Interviewer: The target is a putative esterase from Bacillota, possibly just one domain of it: MNINPYQHHAKYYETDQMGIIHHSNYIRWFEEARIDFMNQIGLTYKTMEEEGIISPVLEINCKYLKMMYFDDIATIKLKISSYTGVRFTFEYEIYNQNKQLCTIGSSSHCFMNRKNRPISLKKLKPEFDELFKKLLAK

The starting binder is an antibody Fv: VH: QVQLQESGPGLVKPSQTLSLTCSFSGFSLSTPFIDAGWIRQPSGKGLEWLAYIDWNGRKLYNPSLKSRLTISKDTSKNQVSLKITSVTAADTAVYFCAREDDYYYDYWGQGTLVTVSS VL: DIQMTQSTSSLSASVGDRVTITCRASQRLYKQVAWYQQKPGKAVKLLIYYADKLQSGVPSRFSGSGSGTDYTLTISSLQQEDFATYFCQQYANAPYTFGQGTKLEIK

Predicted starting complex, target first:
Amino acid sequence: MNINPYQHHAKYYETDQMGIIHHSNYIRWFEEARIDFMNQIGLTYKTMEEEGIISPVLEINCKYLKMMYFDDIATIKLKISSYTGVRFTFEYEIYNQNKQLCTIGSSSHCFMNRKNRPISLKKLKPEFDELFKKLLAK
Amino acid sequence: QVQLQESGPGLVKPSQTLSLTCSFSGFSLSTPFIDAGWIRQPSGKGLEWLAYIDWNGRKLYNPSLKSRLTISKDTSKNQVSLKITSVTAADTAVYFCAREDDYYYDYWGQGTLVTVSS
Amino acid sequence: DIQMTQSTSSLSASVGDRVTITCRASQRLYKQVAWYQQKPGKAVKLLIYYADKLQSGVPSRFSGSGSGTDYTLTISSLQQEDFATYFCQQYANAPYTFGQGTKLEIK
């Protein structure tokens, strides 16, 4: 399965008064990339909702290496860097249209039921457990 | 099978324009996020990145040679071309084309030698 | 521009040896480093990407490591077909730049 990176066209309203992308928007771009990734692998928010699974963000790290600007095209690469069946971590890289690395980051997550108790995909959804293991090996 | 094949003139006289073509097979240059680039290697020296062109046709050039370089793509022929104007002996090198999938070069051609000599 | 330095231009070794080739970046990278193998008359081959990820089809005796400015390629048990020139490359920022190469020769 070939996973395409997510592209975001930086908007004027995402900038501060000096014309640089406000640092908070990179976290939103990470979320857009996660949603796109999950859609590509078939574990959509609809699928999770139907199965009673929620996946809160536990921690986000973002390191800003180069400024980005209105009208830049951000290419966001995302990969799974760890997976335990209950918890998982994404790593992110954001490049501008000139092949310049602008941002790196990570986010950690867990799977929970609607009562906010941790659950394991190994028992509940073995097909997605196997998929995460395959994606991690890449 | 992904394959890349460079084609060039072999010998070019100083002040002329060097034209190179790379033919790709086993994939389409219109594939999203599949880019192409040119790299050269003078005899006994290291590799020098020259230019790239992305799947949308956006171009980027090595700043040290930017005014002399033109990269282009013909997706209907699955080819990428490079032109270098006003060549000198310093442009004598083996020229490689390469495919960029995910920001590094996963497939390269075998290279074609171009000699600049009067 | 980011300079990549391979301080060793040639290295002699025997079949079965463990070989380490190093590469230093002029500024901090975040593992955007690739390693390539070049043999005369053959297409250049990608070995390692993201500093430590093995490209599909590359033997497991090849490995990469490093962070920040210092990166290494290791061949755990040298084989006859591994005598070649090895280049590191940064792909964090265009223009992409390569190390000068390390030629691995039979002892």

What is the site like?

Designer: It spans strands and loops where lysines and glutamates mix with hydrophobic side chains. Every structure, gain, loss and neutral effect here is computed, not measured. H: and L: mark the binder's heavy and light chains, each numbered sequentially; unprefixed residues are the target's.

Interviewer: How would you categorise H:F33L+L:A94F: affinity-enhancing, reducing or neutral?

Designer: Strongly affinity-reducing, by prediction. In the starting design, our baseline, H:F33 rests against N4, P5 and Q7, while the backbone of L:A94 hydrogen-bonds to Q100 and to K99's backbone. The mutant cannot be placed reliably, so neither mutation can be singled out.

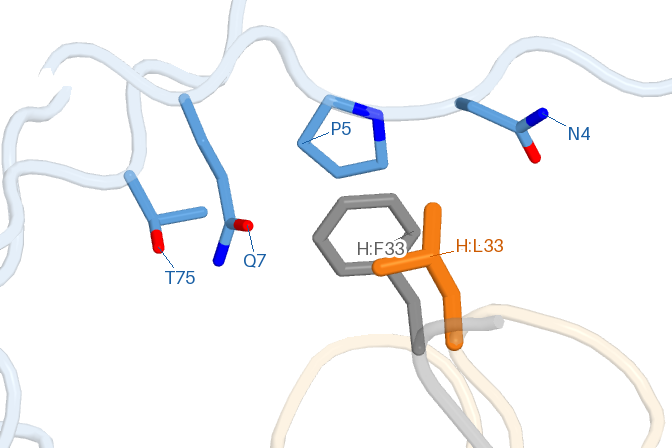
H:F33L beside N4, P5, Q7 and T75, with the old side chain gray, the new one orange and target residues blue. These views use one predicted model apiece and draw its polar contacts as dashes; the text counts only contacts that most of the models share.

Interviewer: Does H:F33M+H:Y103I+L:Q32M make a better binder?

Designer: No, a far worse one is predicted, with no dependable pose. H:Y103, in CDR-H3, normally lies against K77, Y95 and K99, and L:Q32 hydrogen-bonds to E93. Methionine cannot replace that bond, and two aromatic rings go too.

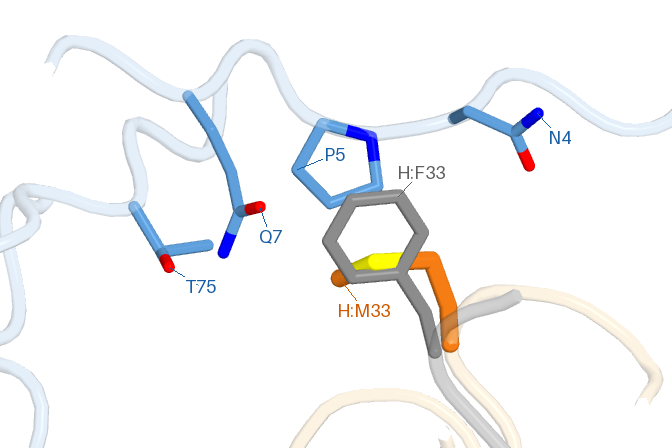
H:F33M overlaid on the baseline pose, near N4, P5 and Q7.

Interviewer: Is H:D102T+L:Y91F harmful or helpful?

Designer: Very harmful, the prediction suggests. H:D102 holds K77 through a salt bridge and a backbone hydrogen bond, while L:Y91 only grazes Y95. The mutations remove the former's charge and the latter's hydroxyl, but without a trustworthy pose the cause stays open.

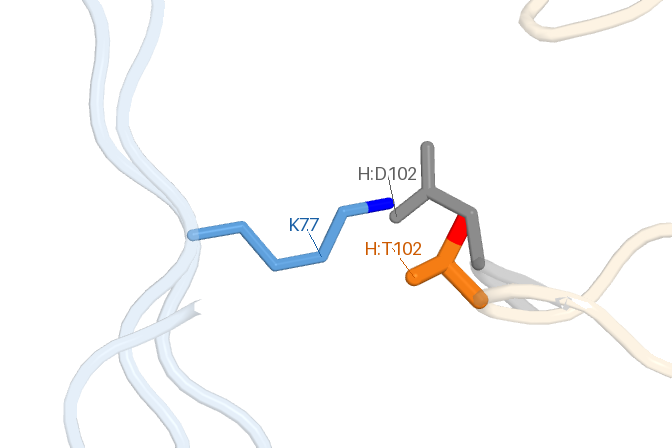
H:D102T overlaid on the baseline pose, beside K77.

Interviewer: Which category does H:F33M+L:N93D fall into?

Designer: Sharply affinity-reducing, as modelled. L:N93, in CDR-L3, sits against Q100 and hydrogen-bonds to L101's backbone. Aspartate brings a charge that may be costly to bury there, though H:F33 also changes and the mutant's placement is uncertain.

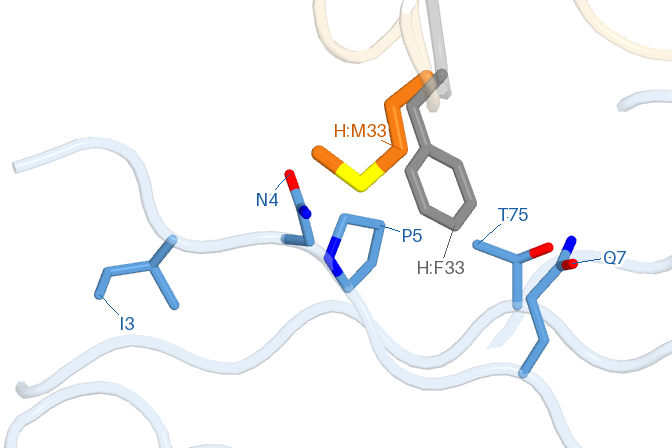
H:F33M superimposed on the baseline pose, with I3, N4, P5 and Q7.

Interviewer: Does H:R58F+H:Y103E+L:Y91F improve the binder?

Designer: No, it is expected to bind far worse, and its position is unresolved. H:R58 and L:Y91 have only glancing contacts to lose. Replacing the well-packed H:Y103 ring with a carboxylate therefore seems the likeliest problem, although that mutation isn't isolated.

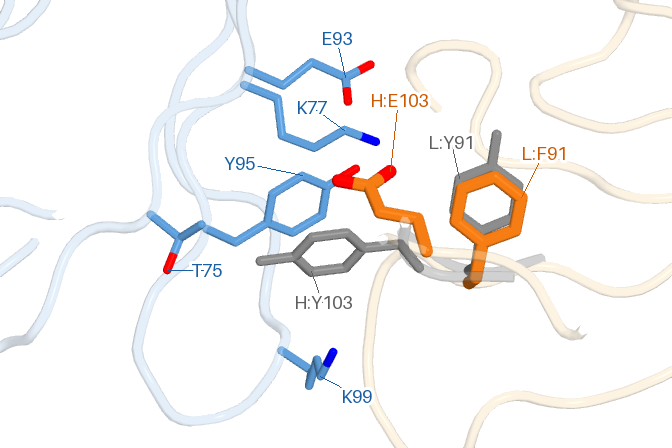
H:Y103E+L:Y91F overlaid on the baseline pose, among K77, E93, Y95 and K99.

Interviewer: Does H:E100H+L:Y91E+L:N93Y hurt or help?

Designer: It hurts predicted binding badly. It removes the acid pairing H:E100 with K99, puts a charge near Y95 and adds bulk beside Q100 and L101. No reliable pose emerges to show which matters.

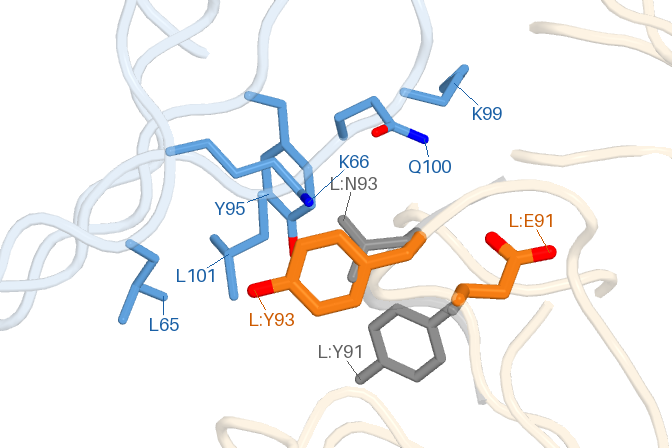
L:N93Y+L:Y91E superimposed on the baseline pose, near Y95, K99, Q100 and L101.

Interviewer: How would you classify H:W55Y+H:Y103L?

Designer: About affinity-neutral in the prediction, so the baseline stays. H:W55 only brushes Q7, whereas tyrosine hydrogen-bonds to it. Leucine at H:103 keeps the packing against K77 and Y95 but loses K99. The gain and loss may cancel, or both may be minor.

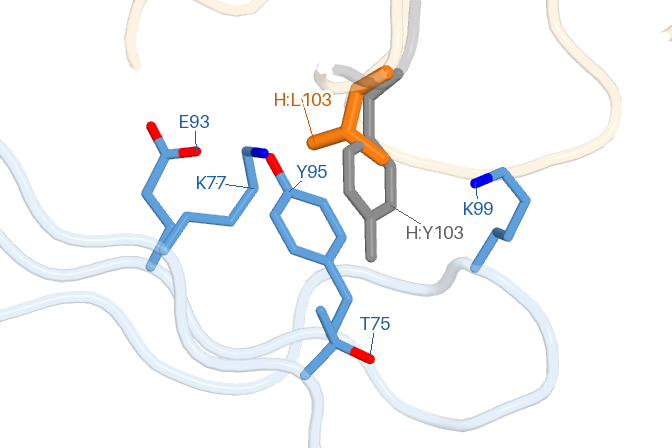
H:Y103L among T75, K77, E93, Y95 and K99.

Interviewer: Is H:F33G+H:R58G a better binder?

Designer: No, it is predicted to be much the same, and isn't kept. Glycine at H:33 retains just a faint touch on P5, and H:58 loses its light contacts with I73 and Q97. Neighbouring H:P32 now settles against N4, perhaps compensating for the missing ring.

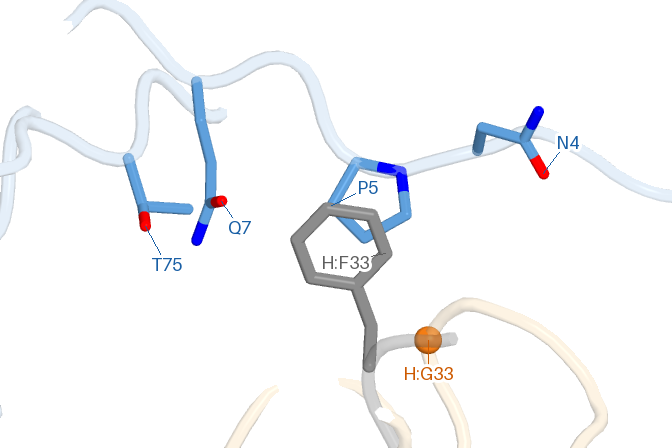
H:F33G beside N4, P5, Q7 and T75.

Interviewer: Is L:Q32A+L:A92E harmful or helpful?

Designer: Very harmful, as computed, leaving no convincing pose. Both original residues lie against L101, and L:A92 also pairs with it backbone to backbone. Alanine at L:32 cannot hydrogen-bond to E93, while glutamate at L:92 probably fits poorly against a hydrophobic leucine.

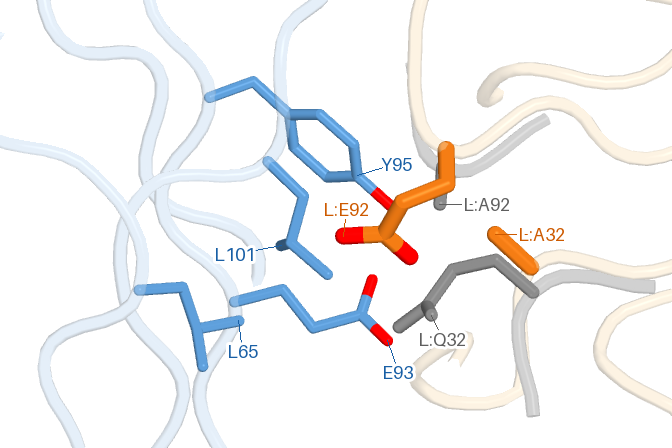
L:A92E+L:Q32A overlaid on the baseline pose, with L65, E93, Y95 and L101.

Interviewer: Where does H:Y103L+L:Y50K fall: enhancing, reducing or neutral?

Designer: Roughly neutral for predicted affinity, so it isn't carried forward. Leucine again covers K77 and Y95, suggesting that a suitably shaped hydrophobic side chain can serve there. In CDR-L2, L:50 trades packing against K79 for a salt bridge with E93.

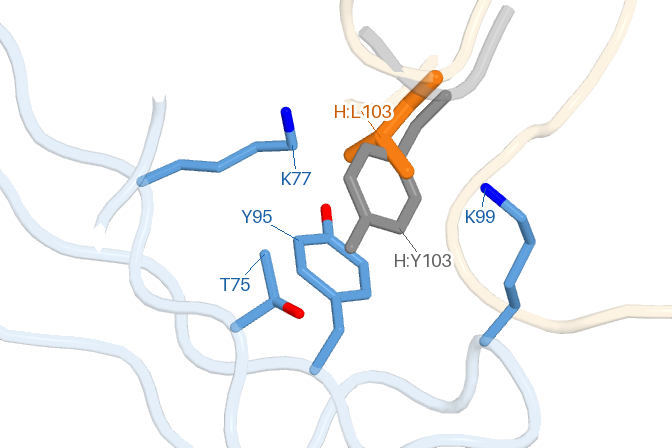
H:Y103L beside T75, K77, Y95 and K99.

Interviewer: Does H:F33S+L:A92E make the binder better?

Designer: No, far worse by prediction, and its placement is unclear. Both mutants carrying L:A92E fare badly, whereas losing the H:F33 ring was tolerated in the glycine mutant. That points toward glutamate beside L101, without proving it.

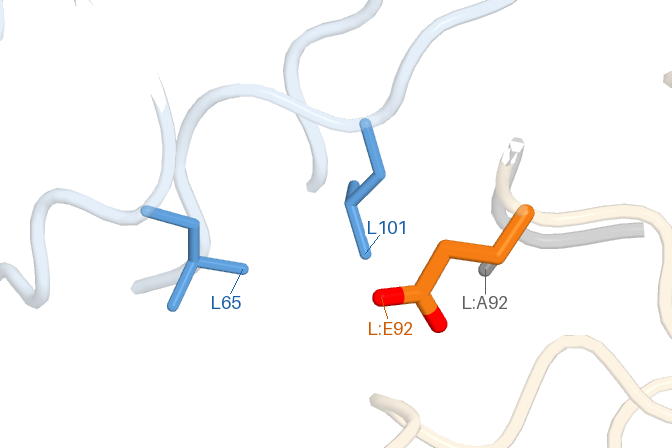
L:A92E superimposed on the baseline pose, beside L65 and L101.

Interviewer: Is H:E100D+L:K53S+L:A94L harmful or helpful?

Designer: Helpful, the prediction suggests, and it becomes the baseline. L:K53 has no lasting contact, but serine hydrogen-bonds to K79, and removing a positive charge near that lysine may ease repulsion. The shorter acid at H:100 loses its salt bridge with K99. Leucine at L:94 gives up the backbone bonds to K99 and Q100 and merely grazes N98.

Elsewhere, L:Y50 gains packing against E93, and L:N93 loses its bond to L101. With those losses, the contacts don't fully explain the improvement, and no single mutation earns the credit.

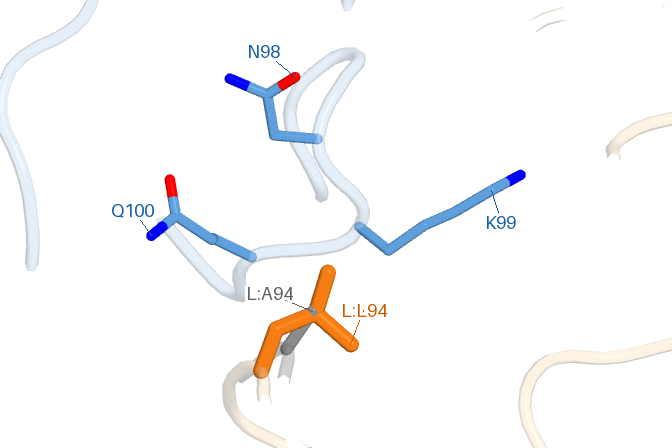
L:A94L beside N98, K99 and Q100.

Interviewer: Against that baseline, how would you categorise H:D102S+H:Y104Q+L:Y30I?

Designer: Strongly affinity-reducing, as modelled, with no settled pose. L:Y30, in CDR-L1, spreads across K63, L65 and I104, a surface isoleucine may be too small to cover. However, H:102 also loses the charge that pairs with K77, and H:Y104, which skims that lysine, loses its ring.

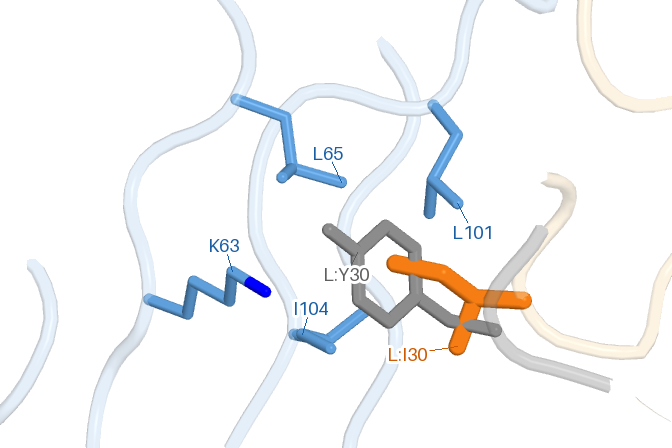
L:Y30I among K63, L65, L101 and I104.

Interviewer: Does H:R58T+H:Y104Q give a better binder?

Designer: No, a worse one is predicted. In this baseline H:R58 rests against Q97, and the shorter threonine loses that contact, which may explain the drop. H:104 skims K77 with either side chain. A salt bridge appears between L:K31 and E91, but apparently doesn't compensate.

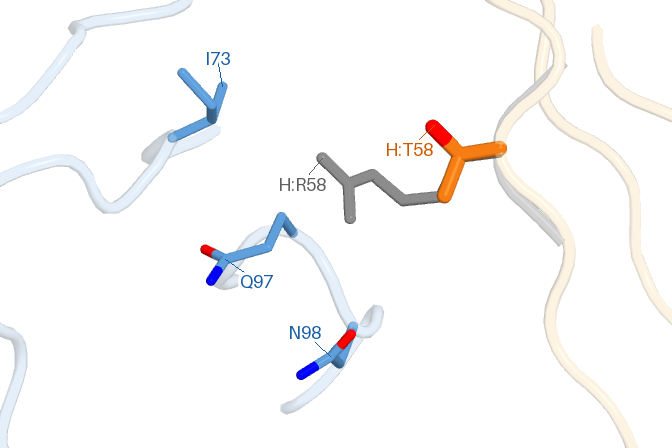
H:R58T near I73, Q97 and N98.

Interviewer: Does H:D101R+H:D102N hurt or help?

Designer: It helps predicted binding, and both mutations are kept. H:D101 has no stable contact, whereas the longer arginine reaches N2 and hydrogen-bonds to N4. Asparagine at H:102 gives up the salt bridge with K77 but preserves the backbone bond. The added reach plausibly helps, though the two effects aren't separated.

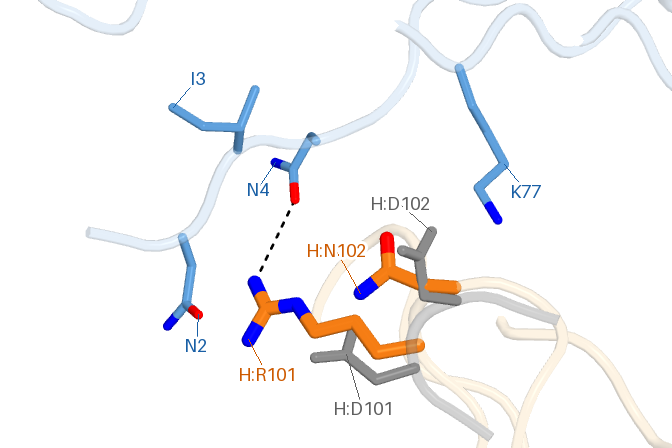
H:D101R+H:D102N with N2, I3, N4 and K77.

Interviewer: Which design is best overall?

Designer: The one carrying H:E100D+H:D101R+H:D102N+L:K53S+L:A94L. It is predicted to bind far better than the start, with a confidently modelled interface. Its sequence is: VH: QVQLQESGPGLVKPSQTLSLTCSFSGFSLSTPFIDAGWIRQPSGKGLEWLAYIDWNGRKLYNPSLKSRLTISKDTSKNQVSLKITSVTAADTAVYFCARDRNYYYDYWGQGTLVTVSS VL: DIQMTQSTSSLSASVGDRVTITCRASQRLYKQVAWYQQKPGKAVKLLIYYADSLQSGVPSRFSGSGSGTDYTLTISSLQQEDFATYFCQQYANLPYTFGQGTKLEIK

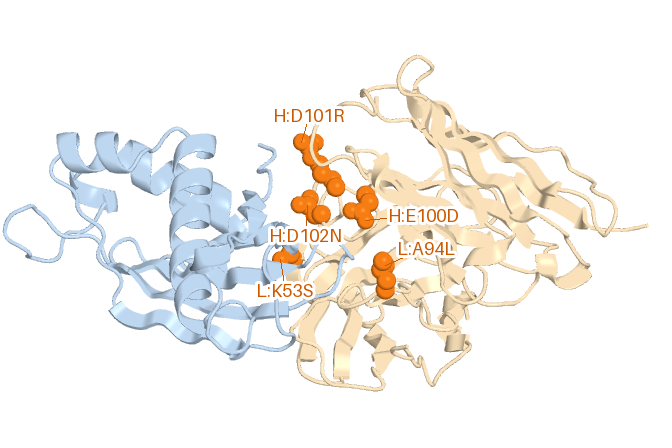
The whole final complex, with the target pale blue, the binder pale orange and side chains that differ from the start as orange spheres.

Interviewer: So what does this target want from a binder?

Designer: The predictions favor surrounding its lysines with packing and polar partners. K99 takes an acid at H:D35, an aromatic hydrogen-bonding partner at H:Y52, and hydrophobic contact from H:L60 and, in the final complex, L:L94. K77 takes a backbone bond from H:N102 and packing from H:Y103, where leucine also appears tolerable. K79 meets the ring of L:Y50 and the small hydroxyl side chain of L:S53.

Around those, they favor an aromatic L:Y30 over L65 and I104, a small L:A92 against L101, and polar partners for the glutamates: L:K31 for E91 and L:Q32 for E93. Long arginines at H:58 and H:101 reach the loops at Q97 and N4.

They argue against acids at L:92, L:93 and H:103, phenylalanine at L:94, and serine or threonine at H:102. Each of those comes with other mutations, so these cautions remain inferences.